Substitutions in a minibinder against methyltransferase GK2543

The target is the uncharacterized methyltransferase GK2543 from Geobacillus kaustophilus.

Target sequence: MGREFLDLFEQWAESYDRSVEGYDEQYRDVFAGYDRILSTVADKAGQVVLEFGVGTGNLTKKLLERGKQVYGIEPSAPMRKKAAEKLSGRAVILDGDFLQFPTPPEPIDTIASTYAFHHLTDAEKDEALAKYSQLLHPGGKIVFADTAFRDKEAFRQAIEEARARGFHDLADDLEREYYTTLDVLASLFSKHGFSASFAQQNAFVWVMEAVKQTT

Starting binder sequence: MSRERRIIEGLIDVLFEATDGIDDPKAIHMVMLGLMIEFYPYLKEEHPDLTEKEVIRILKRTKRSFYLRLFYG

In silico complex, binder last:
Amino acid sequence: MGREFLDLFEQWAESYDRSVEGYDEQYRDVFAGYDRILSTVADKAGQVVLEFGVGTGNLTKKLLERGKQVYGIEPSAPMRKKAAEKLSGRAVILDGDFLQFPTPPEPIDTIASTYAFHHLTDAEKDEALAKYSQLLHPGGKIVFADTAFRDKEAFRQAIEEARARGFHDLADDLEREYYTTLDVLASLFSKHGFSASFAQQNAFVWVMEAVKQTT
Amino acid sequence: MSRERRIIEGLIDVLFEATDGIDDPKAIHMVMLGLMIEFYPYLKEEHPDLTEKEVIRILKRTKRSFYLRLFYG
Repeated sequence: MGREFLDLFEQWAESYDRSVEGYDEQYRDVFAGYDRILSTVADKAGQVVLEFGVGTGNLTKKLLERGKQVYGIEPSAPMRKKAAEKLSGRAVILDGDFLQFPTPPEPIDTIASTYAFHHLTDAEKDEALAKYSQLLHPGGKIVFADTAFRDKEAFRQAIEEARARGFHDLADDLEREYYTTLDVLASLFSKHGFSASFAQQNAFVWVMEAVKQTT
Repeated sequence: MSRERRIIEGLIDVLFEATDGIDDPKAIHMVMLGLMIEFYPYLKEEHPDLTEKEVIRILKRTKRSFYLRLFYG
């Protein structure tokens, strides 16, 4: 077993509190206002929702509390189990992902997702939006919340600031995931017939509302 | 999804399966530690083209994502 792994393992074994508190400090600004952000997405959603990246069902719960019908898509079997337990079986949660998913058995008003869309490359985001455009009727909408950056300079600065603060896990995350800029997102939404608006929620997260146009 | 992310998602699933029904954060941490000892040789055997640095990065990213999902769902 390699020495670098053994050193890392010893660090993790010595202090649960240091391991966990380090992530809380680094990600505090990313998750600032988390409950409000979920509520904002849930409030903007229509009555029949296709939700991607259900996770343990935090957004799903907000949607159900508002009396909405939810078809959830989550690729992780243990996450689907946790969500079903949290939701007392009140939502349909199926295996799939942003690109490969079972079609809901009824028309949907909204496609929703929180803290997940950045897992797709820009090319995969483009493919996903093409599918969603075909699935939604005019006036239907996409309501996402996720980390994004006003422009490339803001993105680069966020990475540099994370490094300067010693937030090396956050900096690595920003570099290795497929976060993008508002210009790229707006262009992708427009390309697929959506009119999009963006509202900043914290230093990282934007709520994105994209309405399918009649043409 | 990248190959590295697919590997990480699989390891996170194992962590959540193994900690199912455990509410004590320190017990969850101990299970996570025990699994990391198994994940390291597993990655070297199942993905022999990965460098040592890539294996370490995958394990760090797995732990990070596991805890963030544990706390924020």

Every verdict on binding here rests on scoring the interface of a predicted structure, so structures and outcomes alike are computed, not measured.

1. What does G73L do at the binder's C-terminal tip? The design ranks lower than the start, which remains the current lead. Gly73 makes a backbone hydrogen bond to the target's Thr56. Leucine still bonds to Thr56 through its backbone, adds a bond to the target's Asn58 and reaches its Phe31, Tyr34 and Tyr115. These added contacts do not explain the loss, though the tip may need glycine's flexibility.

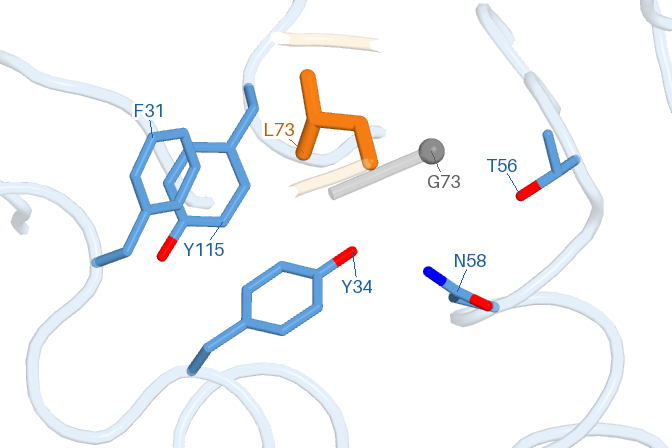
G73L beside target Phe31, Tyr34, Thr56, Asn58 and Tyr115, with the old side chain gray, the new one orange and target residues blue. Only one of the repeated predictions is pictured each time, with dashes for its possible hydrogen bonds; the discussion ignores those that don't recur across predictions.

2. How does Y40I/Y72I, in helices 2 and 3, fare? It brings a large predicted loss and is dropped. In the current lead, binder Tyr40 lies against the target's Met1 and Phe5, and binder Tyr72 against its Phe31 and Tyr34. With the isoleucines, the binder cannot be placed reliably. Smaller, branched side chains may replace these rings poorly, but neither substitution is tested alone.

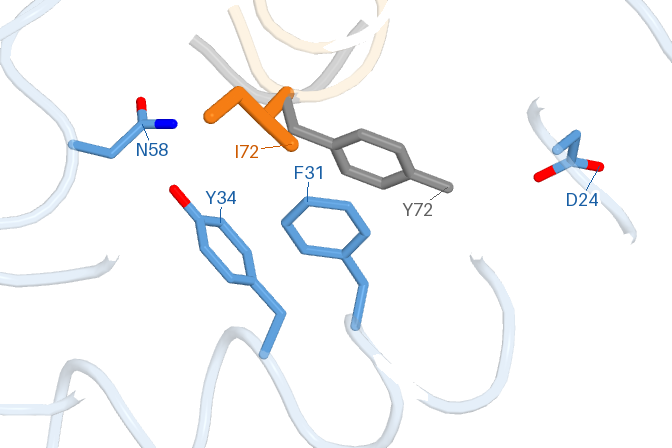
Y72I with target Asp24, Phe31, Tyr34 and Asn58.

3. What follows from H29F/I37A, both in helix 2? The modelled interaction gets weaker, and the start stays ahead. Binder Phe29 still touches the target's Tyr16 but cannot make histidine's hydrogen bond to the backbone of target Trp12. Binder Ala37 still meets the target's Phe9, with less hydrophobic surface to offer. Either change could account for the loss.

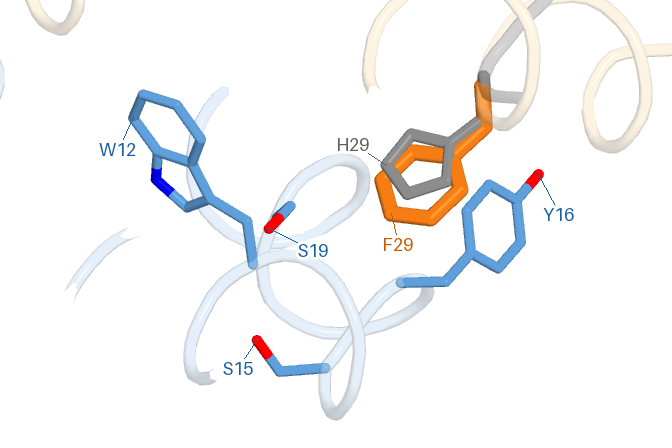
H29F with target Trp12, Ser15, Tyr16 and Ser19.

4. Where does K63H/F71K, in helix 3, rank? It ranks higher and becomes the current lead. Binder His63 gives up lysine's hydrogen bond to target Ser19, keeps the contact with target Trp12, and now rests against target Tyr23 as well as bonding to it. Binder Lys71 trades a hydrophobic contact with the target's Val20 for a salt bridge to its Asp24. A polar ring among aromatics and a positive charge beside an acid both make sense, but the credit cannot be divided.

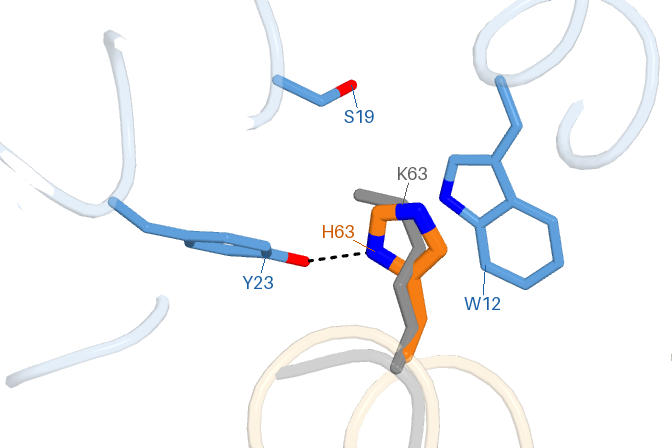
K63H with target Trp12, Ser19 and Tyr23.

5. Does the charge reversal R3E in helix 1 matter? The rank is about the same, and the substitution is not kept. Neither arginine nor glutamate makes lasting contact with the target here, which probably explains why either charge is tolerated.

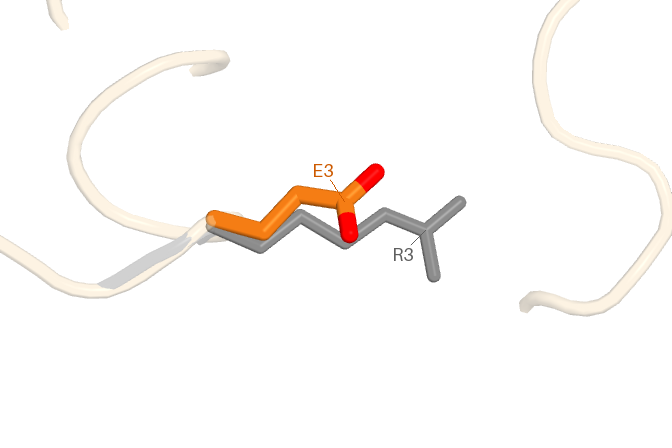
R3E, with no target residue near enough to be drawn.

6. What happens when Y40F removes a hydroxyl from helix 2? The modelled interaction holds steady, and the current lead keeps Tyr40. Phenylalanine loses the hydrogen bond to the backbone of target Gly2 but still covers the target's Met1 and Phe5. This suggests that the hydroxyl is dispensable.

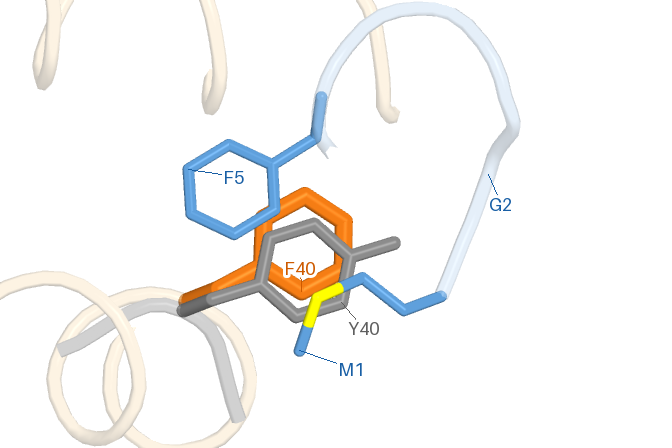
Y40F with target Met1, Gly2 and Phe5.

7. How does E17F in helix 1 compare with the current lead? It is about level by the score and is not adopted. Binder Glu17 rests against the target's Pro78, whereas phenylalanine only grazes it. A more hydrophobic side chain seems to offer little when it does not settle onto the target.

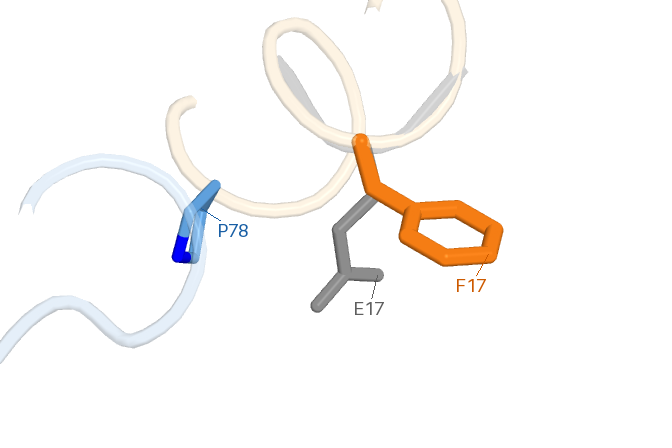
E17F with target Pro78.

8. What is the effect of R57Y in helix 3? A slight predicted gain makes this design the current lead. Binder Arg57 sits against the target's Arg176, bringing positive charges together. Tyrosine touches and hydrogen-bonds to the target's Asp172 and Arg176, so relief of repulsion or the new bonds may help in this setting.

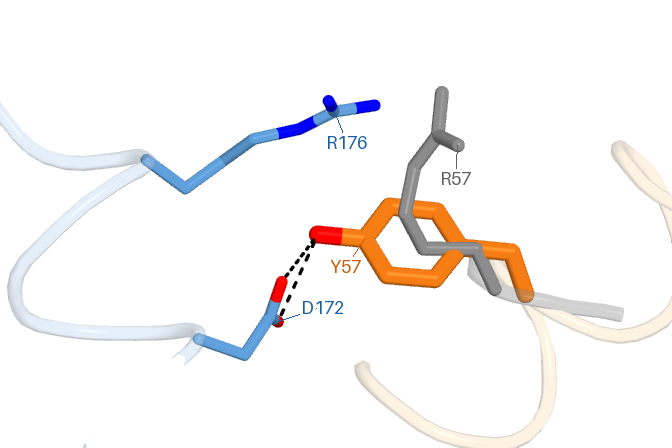
R57Y with target Asp172 and Arg176.

9. What comes of H29F/Y67F, in helices 2 and 3? The design is less likely to bind, by the model, and is set aside. Binder Phe29 spreads over the target's Trp12, Ala13, Ser15 and Tyr16 but lacks the hydrogen bond to Trp12, while binder Phe67 adds contact with target Ser19. Elsewhere, binder Tyr57 loses its hydrogen bonds and binder Arg64 its salt bridge to target Asp172. This design and design 3 hint that His29's bond matters, though neither isolates H29F.

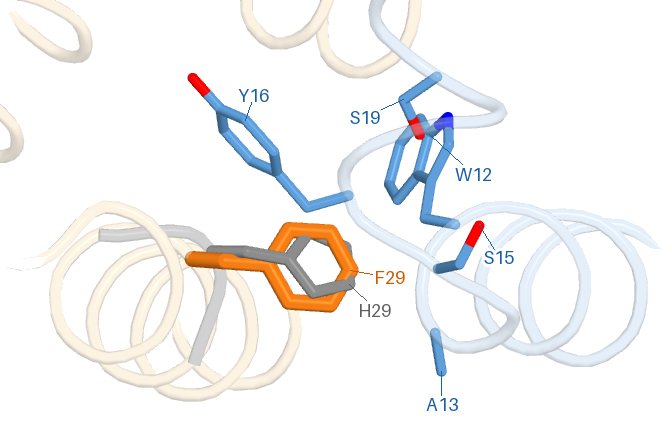
H29F with target Trp12, Ala13, Ser15, Tyr16 and Ser19.

10. Does Y40W, a larger ring in helix 2, change the picture? There is no clear predicted gain or loss, so tyrosine stays. Tryptophan lies against the target's Met1 and Phe5 without bonding to its Gly2, much as phenylalanine does. The position appears to accept any of these aromatic rings.

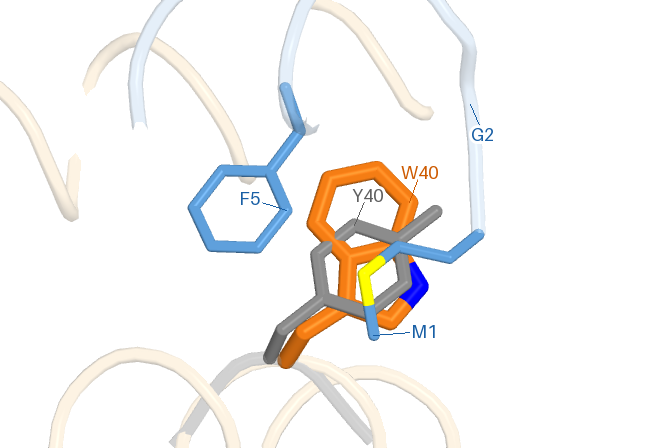
Y40W with target Met1, Gly2 and Phe5.

11. How does M32F in helix 2 turn out? It is slightly superior by the score and takes over as the current lead. Binder Met32 has no consistent partner, but phenylalanine reaches the target's Trp12, and binder His29 now leans on that residue too. Fuller enclosure of the tryptophan plausibly supplies the small gain.

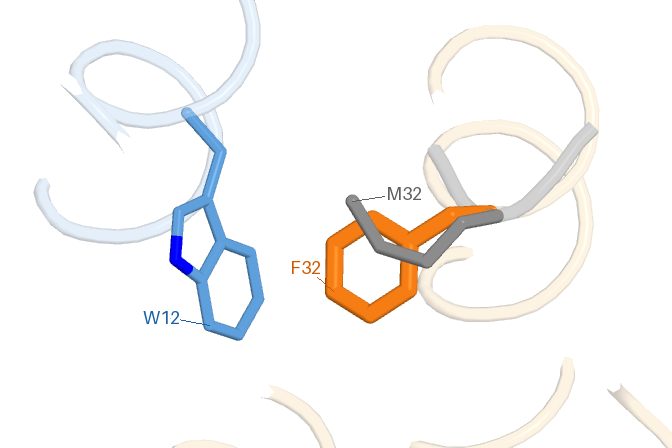
M32F with target Trp12.

12. What does P25G do early in helix 2? The rank hardly moves, and proline is retained. Binder Pro25 touches the target's Tyr16, while glycine scarcely reaches it. That contact appears to contribute little.

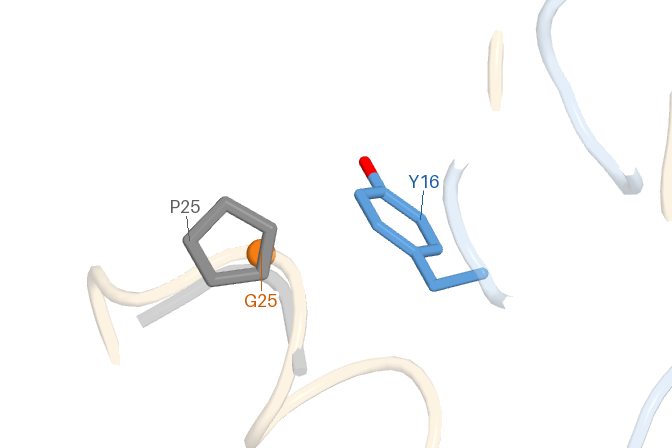
P25G with target Tyr16.

13. Where does L35K/Y57R land, with a lysine in helix 2 and the original arginine back in helix 3? It ranks slightly higher and becomes the current lead. Binder position 35 has no stable target contact before or after. Binder Arg57 gives up tyrosine's hydrogen bonds and again faces the like charge of target Arg176. The binder's Met1 and Ser2 gain contacts with target His119 and Tyr178, respectively, but these also appear in the lower-ranked design 9. The contacts therefore leave this result unexplained, and Tyr57 is evidently not essential.

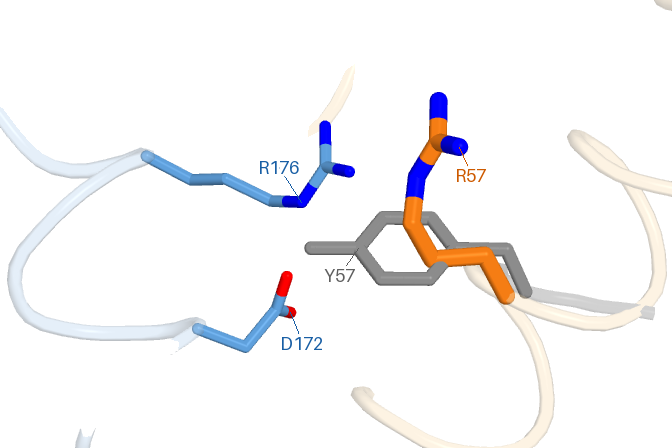
Y57R with target Asp172 and Arg176.

14. What results from I56F/H63F in helix 3? The modelled interaction gets much weaker, so neither substitution is kept. Binder Phe56 meets the target's Phe5, Leu8, Phe9 and Trp12, where isoleucine meets its Glu4 and Phe5. Binder Phe63 touches the target's Trp12, Tyr16, Val20 and Tyr23 but cannot form the hydrogen bonds to Trp12 and Tyr23 that histidine makes in the current lead. The newly gained N-terminal contacts also vanish. Lost polar bonds or crowding by the rings may be responsible, and neither substitution can be singled out.

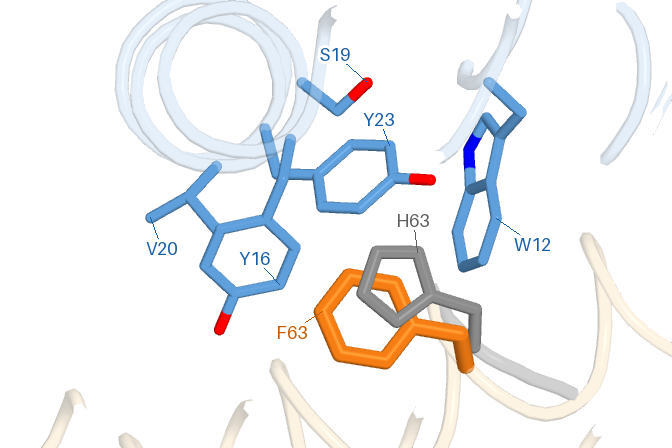
H63F with target Trp12, Tyr16, Ser19, Val20 and Tyr23.

15. What if F32M/H63K restores the starting residues at these positions in helices 2 and 3? The design is inferior by the score, and the current lead stands. Binder Met32 loses hold of target Trp12, and binder Lys63 bonds to target Ser19 and Tyr23 without histidine's close fit against them. The N-terminal contacts gained in design 13 disappear here too. The loss agrees with designs 4 and 11, although it does not isolate position 63.

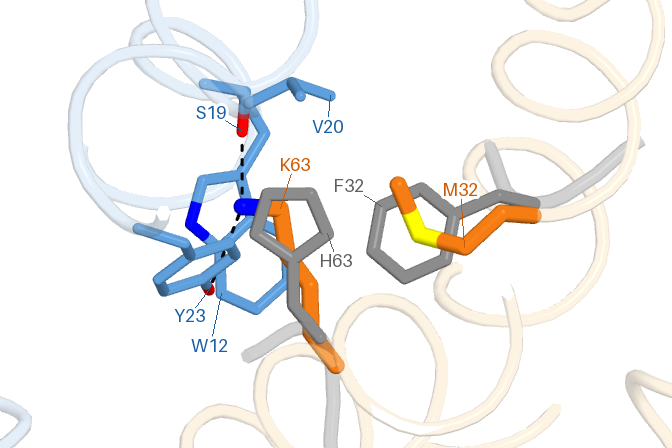
F32M/H63K with target Trp12, Ser19, Val20 and Tyr23.

The best overall is design 13, which carries M32F/L35K/K63H/F71K. It ranks far higher than the start, and its interface is predicted with confidence.

Final sequence: MSRERRIIEGLIDVLFEATDGIDDPKAIHMVFLGKMIEFYPYLKEEHPDLTEKEVIRILKRTHRSFYLRLKYG

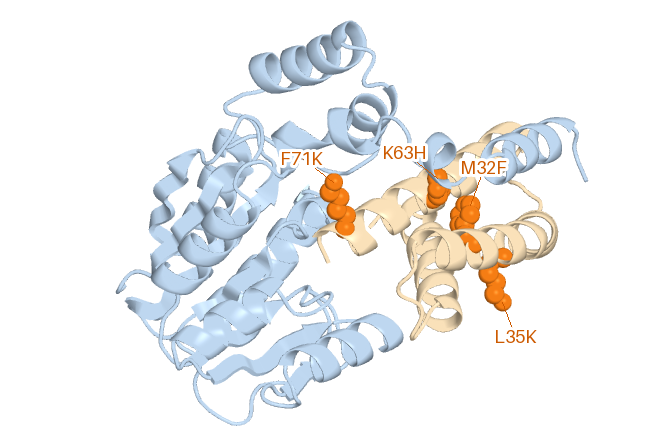
The whole final complex, with the target pale blue, the binder pale orange and side chains that differ from the start as orange spheres.

The predictions favor a binder that surrounds the target's Trp12 and nearby aromatics with rings while preserving hydrogen bonds. On the binder, that means phenylalanine at 32 and, on the evidence of paired substitutions, histidine at 29 and 63. They also favor lysine at 71 opposite target Asp24, tested only alongside His63, and glycine over leucine at 73. Tyrosine, phenylalanine and tryptophan all serve at 40.

Binder Leu33, Met36, Ile37 and Ile56 cover the target's N-terminal helix, while binder Tyr67 and Tyr72 meet aromatics farther along. Binder Arg5, Arg61 and Arg64 pair with target acids, and binder Asp13 and Phe16 sit by target Pro78. These roles come from the modelled contacts, since none of these positions is varied alone.

Substitutions tried at binder positions 3, 17 and 25 make little difference, and the preference at 57 is unsettled. The predictions disfavor replacing Tyr40 and Tyr72 together with isoleucine, as well as the designs that trade an interface histidine for phenylalanine, even when the new ring touches more of the target.